# A nanobody against an SRA1/Sec31 domain

The surface covered by this nanobody was mostly helical, a mix of arginines and hydrophobic side chains beside a short loop. It belonged to an SRA1/Sec31 domain-containing protein from Allomyces macrogynus. All structures and binding outcomes here were computed, not measured.

Target sequence: MTIPGWNDPNAAIFHAHLDDTADAAQDQVHARLAAVVDKVKAAPPAGLNTRIIADSEKRLQDVLQRLHTHALPTPLAAQIALVLDAYEAQNADETARQLQTLSTSFVDESRWIVGLRRLLAA

Starting nanobody: QVQLQESGGGLVQAGGSLRLSCAASERTSSLKIVGWFRQGPGKEREFAAAIRLSGGTTYYADSVKGRFTISRDNDKNTVYLQMNSLKPDDTAVYYCAAEQVYIGSLVYSRDQYFYWGQGTQVTVSS

Co-folded model of the target and the binder:
């Protein structure tokens, strides 16, 4: 029988801090990705009609839910963040490069990535 | 709204040829890829051929390579599927499909494509 209550508070704080940091990063990516969807819906760019925007949003629900529940693999969330960094900086060439890396590195995610590429090509 | 209309289907004897056409209704479309899928009796819809509208790169299922040729008419916003040396196994409803973005890993997948036509029946008799 172990004596309850004795913990190494530095190790527990360190692990909790790492988990919180990764969760916070996914919360930030979730908010940024949702904002792209909202922006495109509010001001549809040329070449995107409401039906293809809705399909793109539907495809993105998978990744948005996984980000919201902190269930996304850390490397995938990081690559999405790199895409969003380039997009928010209005760097079209870098956005395209980061989207290509996302597509080639995470082939199992391709269905929702199609939706993201449609929205960011604007 | 892009709408796709297939034409050119029909009945043909084995060894014969048909040319299918896929016309897009909207002139301002930014389509990047057009493909053909087919669904035979009791089978799943499967990839047959695709063409990238930028650069003209073509893709074919192994079952149709050397017999089918996909091409485009830039002036008419139309994609063609020339089907030669037809076999009874080519009997299917042929669907045109199109999409505004291209992901190479999905070129053979239905998930690449958003727009779909109604289909045209091709029947190859023995």
């Amino acid at each position: 029988m172990t004596i309850p209550g004795w913990n190494d508070p530095n190790a527990a704080i360190f692990h909790a801090h790492l988990d919180d940091t990764a969760d916070a990063a996914q919360d930030q990516v979730h908010a940024r990705l949702a904002a792209v969807v909202d922006k495109v819906k509010a001001a549809p760019p040329a070449g995107l009609n409401t039906r293809i925007i809705a399909d793109s949003e539907k495809r993105l629900q998978d990744v948005l839910q996984r980000l919201h529940t902190h269930a996304l693999p850390t490397p995938l969330a990081a690559q999405i963040a790199l895409v969003l960094d380039a997009y928010e900086a209005q760097n079209a060439d870098e956005t395209a490069r980061q989207l290509q890396t996302l597509s080639t590195s995470f082939v199992d995610e391709s269905r929702w990535i199609v939706g993201l590429r449609r929205l960011l090509a604007a | 709204q892009v709408q796709l209309q297939e034409s050119g289907g029909g009945l043909v004897q084995a060894g014969g040829s048909l040319r299918l056409s896929c016309a897009a209704s909207e002139r301002t479309s930014s389509l990047k890829i057009v493909g053909w899928f087919r669904q035979g009796p009791g089978k799943e819809r499967e990839f047959a051929a695709a063409i990238r509208l930028s650069g003209g790169t073509t893709y074919y299922a192994d079952s149709v390579k050397g017999r089918f040729t996909i091409s485009r008419d830039n002036d008419k916003n139309t994609v063609y599927l020339q089907m030669n040396s037809l076999k009874p196994d080519d009997t299917a409803v042929y669907y045109c499909a199109a999409e505004q973005v291209y992901i190479g890993s999905l070129v053979y997948s239905r998930d690449q494509y958003f727009y779909w036509g109604q289909g045209t029946q091709v029947t190859v008799s023995s």

The nanobody made contact mainly through CDR3, its third binding loop. A script chose the replacements, building each variant on the best design so far.

## CDR3 across the target's helices

The first variant changed binder glutamine 100 to histidine and tyrosine 115 to methionine. Gln100 had hydrogen-bonded to the target's Gly47 backbone and rested against its Ile52, while Tyr115 grazed target Asn49 and Ile52. Together, the replacements shifted predicted binding very unfavorably. No reliable binding geometry emerged, so the contacts offered no explanation.

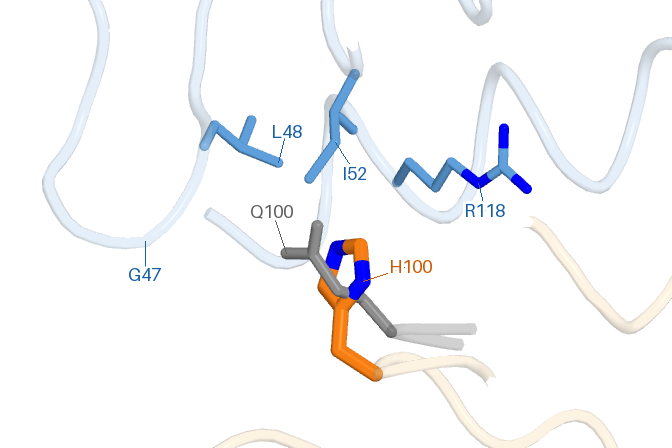
Binder glutamine 100 to histidine, with the old side chain gray, the new one orange, and target Gly47, Leu48, Ile52 and Arg118 blue. Throughout, dashed lines are the polar contacts of just the one model drawn; a bond that most other predictions lack is treated as absent in the text.

Binder isoleucine 103 to leucine altered a side chain lying against target Ile113, Val114 and Arg117. The predicted verdict was far worse, and the binder's placement became uncertain. Since these residues are isomers, shape probably mattered beyond hydrophobicity alone.

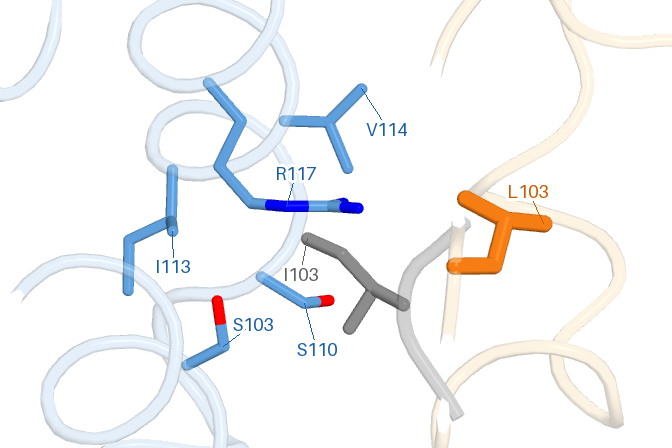
Binder isoleucine 103 to leucine, beside target Ile113, Val114 and Arg117.

Binder leucine 106, which leaned on target Ser110, was changed to glycine. The modelled interface was plausibly much less stable, with no dependable arrangement. Removing the side chain may have cost packing and loosened the loop.

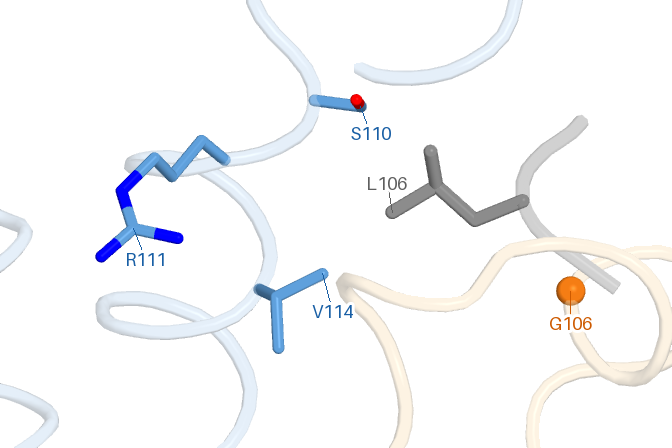
Binder leucine 106 to glycine, near target Ser110, Arg111 and Val114.

Binder aspartate 111 to serine came with tyrosine 115 to arginine. Asp111 had lain against target Arg111 and hydrogen-bonded through its backbone to target Arg59; Tyr115 brushed target Asn49 and Ile52. When both were introduced, predicted binding declined steeply. The new contacts could not be established, but a more positive binder may have suited this arginine-rich surface poorly.

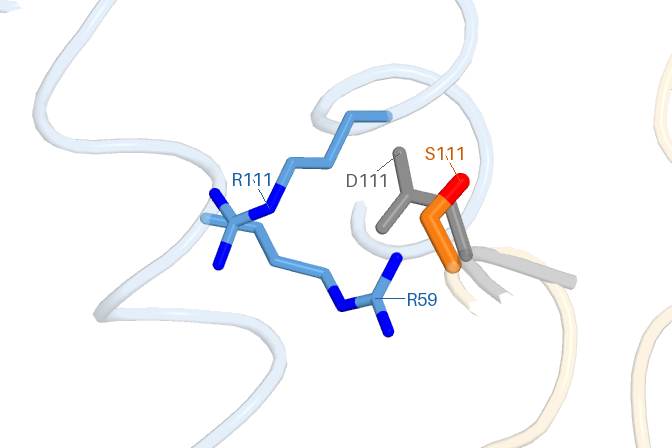
Binder aspartate 111 to serine, overlaid on the earlier design's pose, with target Arg59 and Arg111.

Another variant combined binder isoleucine 103 to tyrosine with tyrosine 115 to aspartate. The isoleucine had met target Ile113, Val114 and Arg117, and the tyrosine had skimmed target Asn49 and Ile52. This variant was predicted to bind far less tightly than the best design so far. It yielded no trustworthy structure, and neither replacement could be singled out.

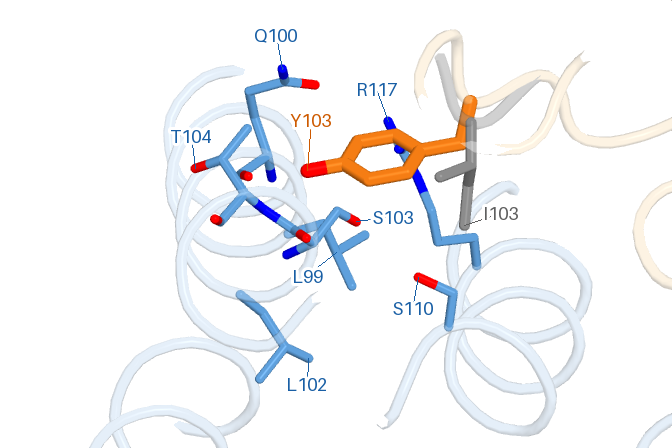
Binder isoleucine 103 to tyrosine, overlaid on the earlier design's pose, near target Leu99, Ser103 and Arg117.

Binder aspartate 111 to glutamate accompanied phenylalanine 114 to leucine. Asp111 had contacted target Arg59 and Arg111, while Phe114 sat against target Arg51, Ile52, Asp55 and Arg118. The pair shifted expected binding very unfavorably, leaving the starting design in place. The geometry was unresolved, but with charge preserved, side-chain length or shape was a likelier cause.

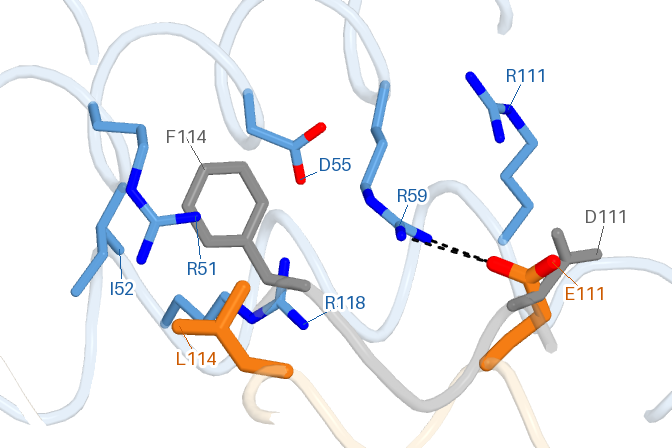
Binder aspartate 111 to glutamate and phenylalanine 114 to leucine, with target Ile52, Asp55, Arg59 and Arg111.

## CDR1 and the middle of CDR3

Binder serine 30 to aspartate, in CDR1, was paired with tyrosine 102 to phenylalanine. Ser30 had no persistent target contact, and the Tyr102 backbone hydrogen-bonded to target Arg117. The prediction came out better, and both replacements were carried forward. Phe102 kept that bond, Asp30 grazed target Gly47, and binder Val101 gained packing against target Val114. Added negative charge may have complemented the basic surface, although neither replacement was tested alone.

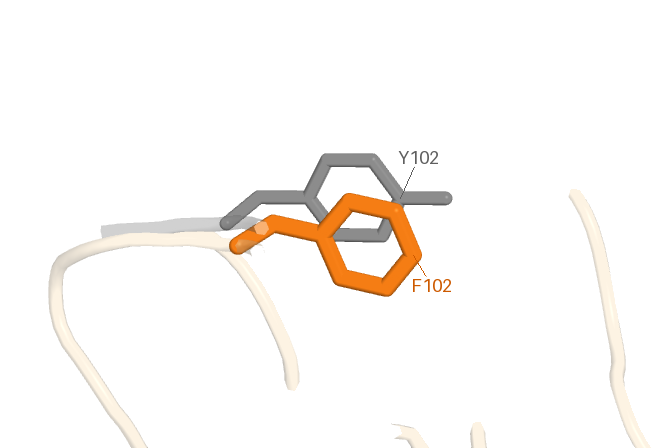
Binder tyrosine 102 to phenylalanine, with no target residue close enough to draw.

Binder leucine 106 to methionine revisited the contact with target Ser110. The computed interface was plausibly less stable, so leucine stayed. Methionine reached both Ser110 and Val114 on the target, so the extra contact did not explain the result. Leucine's branched shape perhaps supported the loop better.

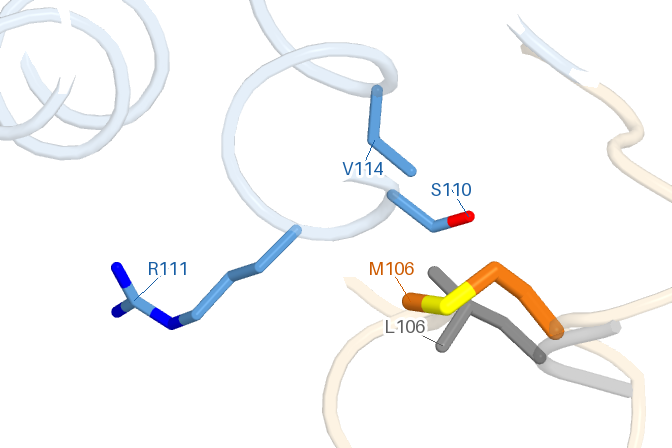
Binder leucine 106 to methionine, beside target Ser110, Arg111 and Val114.

Next came binder aspartate 30 to glutamate and tyrosine 115 to leucine. Asp30 had brushed target Gly47, and Tyr115 by now rested on target Ile52. When these entered the best design so far, predicted binding declined sharply, and neither was kept. Glu30 still brushed Gly47, but Leu115 only skimmed target Arg51. Binder Val101 lost target Val114, and binder Ser105 lost its hydrogen bond to target Ser110. Losing the aromatic ring may have unsettled CDR3.

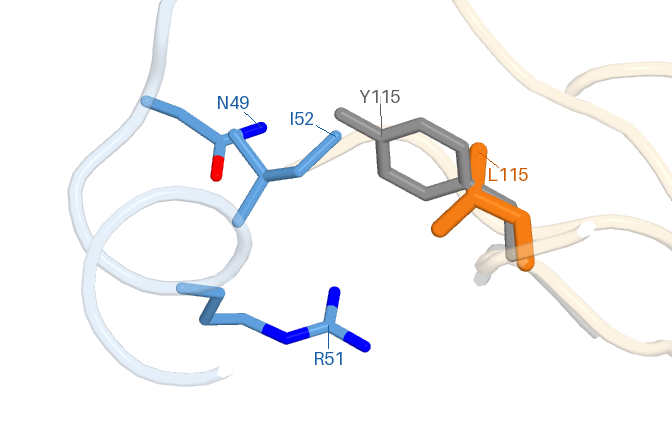
Binder tyrosine 115 to leucine, near target Asn49, Arg51 and Ile52.

Binder isoleucine 103 to phenylalanine changed the residue facing target Ile113, Val114 and Arg117. This variant was predicted to bind more tightly and became the best design so far. The ring kept those contacts and added target Leu99 and Ser103, probably filling space that neither isoleucine nor leucine could. Binder Gln100 gained packing on target Leu48 and a hydrogen bond to the target's Asn49 backbone, while binder Ser105 switched its bond from target Ser110 to Ser103. In exchange, binder Val101 lost target Val114, and binder Asp111 lost a salt bridge to target Arg111.

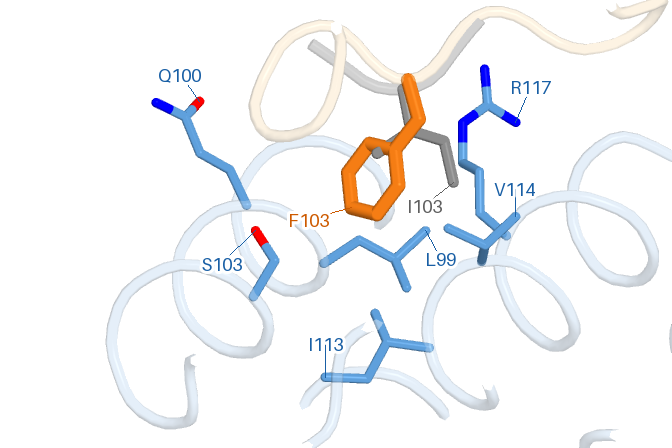
Binder isoleucine 103 to phenylalanine, with the old binder overlaid on the new pose, among target Leu99, Ser103, Ile113, Val114 and Arg117.

## The CDR3 flanks and the target's loop

Binder glutamine 112 to leucine came with tyrosine 115 to tryptophan. Gln112 had lightly touched target Val114 and Arg118; Tyr115 now hydrogen-bonded to target Asn49 and lay on target Ile52. The pair shifted predicted binding favorably, and both were retained. Leu112 settled against Val114, and Trp115 against Asn49 and Ile52. Broader nonpolar contact at either position may have outweighed the lost hydrogen bond.

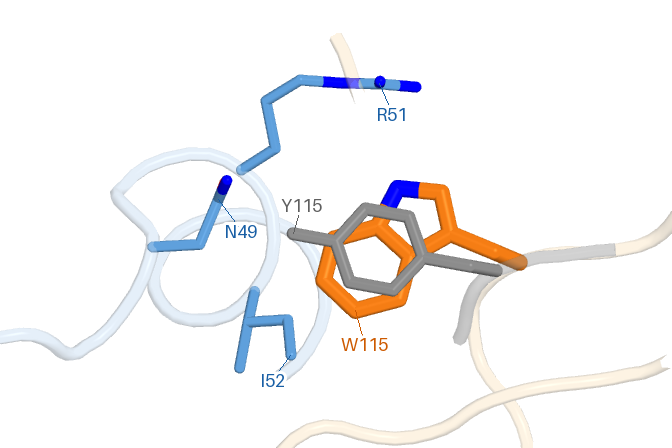
Binder tyrosine 115 to tryptophan, near target Asn49, Arg51 and Ile52.

Binder glutamine 100 to phenylalanine accompanied phenylalanine 114 to leucine. Gln100 had bonded to the target backbone at Gly47 and Asn49 and touched Leu48 and Ile52; Phe114 covered target Arg51, Ile52 and Asp55. The computed verdict was far worse, and both were dropped. Phe100 retained only Ile52, Leu114 lost Arg51, and binder Trp115 traded target Asn49 and Ile52 for Arg51. Phenylalanine's inability to reproduce the amide's hydrogen bonds probably contributed.

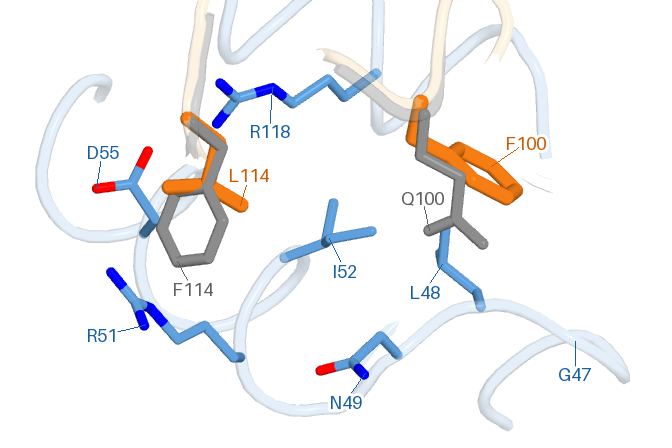
Binder phenylalanine 114 to leucine and glutamine 100 to phenylalanine, with target Gly47, Asn49, Arg51, Ile52 and Asp55.

## The surface around target Ser103 and Ser110

Binder leucine 106, now resting on target Ser103 and Ser110, was changed to proline. The modelled interface was plausibly far less stable, so leucine remained. Pro106 made no lasting contact. Binder Val101 and Phe102 both lost target Arg117, and binder Phe103 exchanged target Ser103 for Ala121. Proline's constrained backbone may have reshaped the loop.

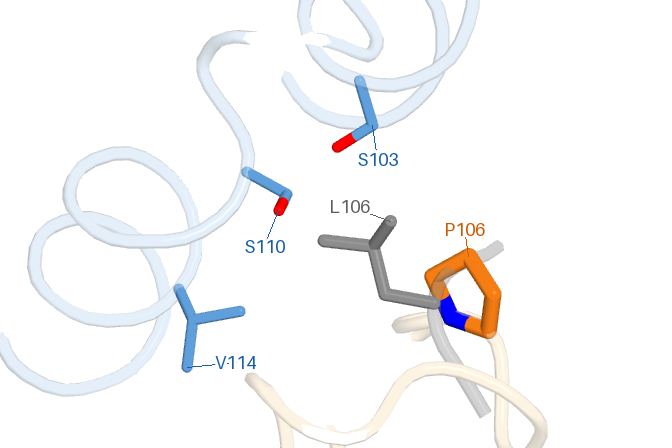
Binder leucine 106 to proline, beside target Ser103, Ser110 and Val114.

Binder phenylalanine 103 to tyrosine was combined with leucine 106 to isoleucine. Phe103 had contacted target Leu99, Ser103, Ile113, Val114 and Arg117, and Leu106 had met target Ser103 and Ser110. Once both were introduced, expected binding declined greatly, and the variant was set aside. Tyr103 kept only Arg117, and Ile106 merely grazed Val114. Binder Val101 and Phe102 lost target Arg117, and binder Ser105 lost its hydrogen bond. A hydroxyl on a largely nonpolar patch, altered branching at 106, or both could have been responsible.

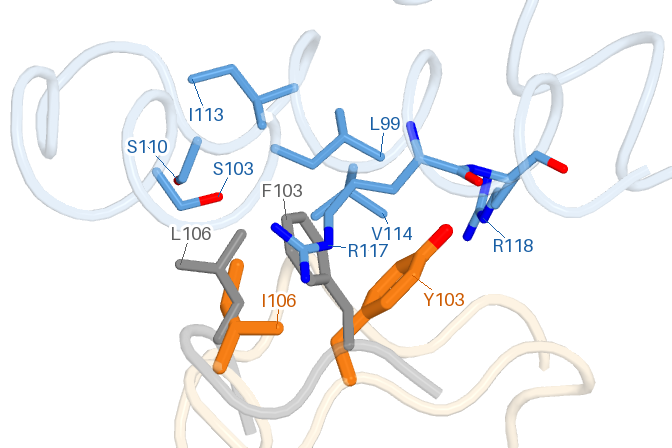
Binder phenylalanine 103 to tyrosine and leucine 106 to isoleucine, with target Leu99, Ser103, Ser110, Val114 and Arg117.

Binder serine 105 to arginine was paired with leucine 112 to isoleucine. Ser105 had hydrogen-bonded to target Ser103, and Leu112 had leaned on target Val114. This variant was predicted to bind much less tightly and was not kept. Arg105 only brushed target Gln100 and Thr104, while the Ile112 backbone bonded to target Arg118. Binder Val101 and Phe102 again lost target Arg117, and binder Phe103 lost target Leu99. The bulky arginine may have displaced the loop, though its effect was not isolated.

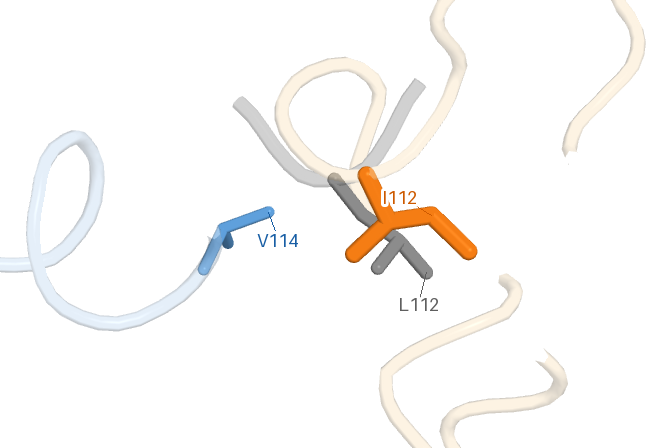
Binder leucine 112 to isoleucine, beside target Val114.

## The interface as a whole

The best design overall carried binder serine 30 to aspartate, tyrosine 102 to phenylalanine, isoleucine 103 to phenylalanine, glutamine 112 to leucine and tyrosine 115 to tryptophan. It was predicted to bind far better than the start, with a confidently modelled interface.

Final sequence: QVQLQESGGGLVQAGGSLRLSCAASERTSDLKIVGWFRQGPGKEREFAAAIRLSGGTTYYADSVKGRFTISRDNDKNTVYLQMNSLKPDDTAVYYCAAEQVFFGSLVYSRDLYFWWGQGTQVTVSS

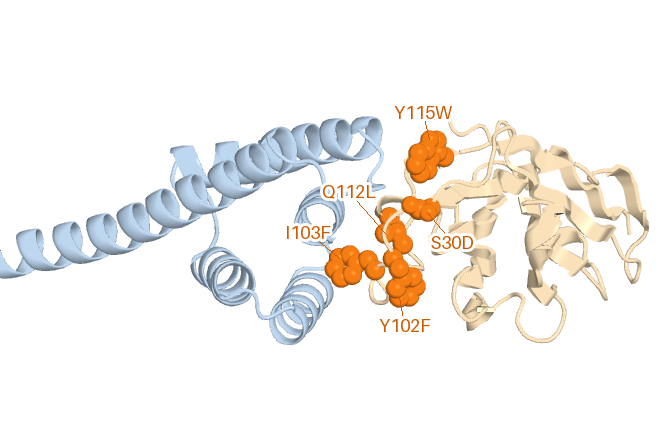
The whole final complex, with the target pale blue, the binder pale orange, and side chains that differ from the start as orange spheres.

The predictions most clearly favored phenylalanine at binder position 103, spanning target Leu99, Ile113 and Val114, and leucine at 106, against target Ser103 and Ser110. Single replacements supported both.

Paired replacements gave less direct support to binder Gln100 for bonding to the target's loop, aromatic Phe114 and Trp115 around target Ile52, small polar Ser105, Asp111 beside the target's arginines, and nonpolar Leu112 on target Val114. Binder Asp30 and Phe102 were favored as a pair. Binder Glu99, never varied, kept its salt bridge to target Arg118.

The predictions disfavored leucine at binder position 103 and glycine, proline or methionine at 106. Combinations that put tyrosine at 103, removed the rings at 114 or 115, or parted binder Val101 and Phe102 from target Arg117 also fared poorly.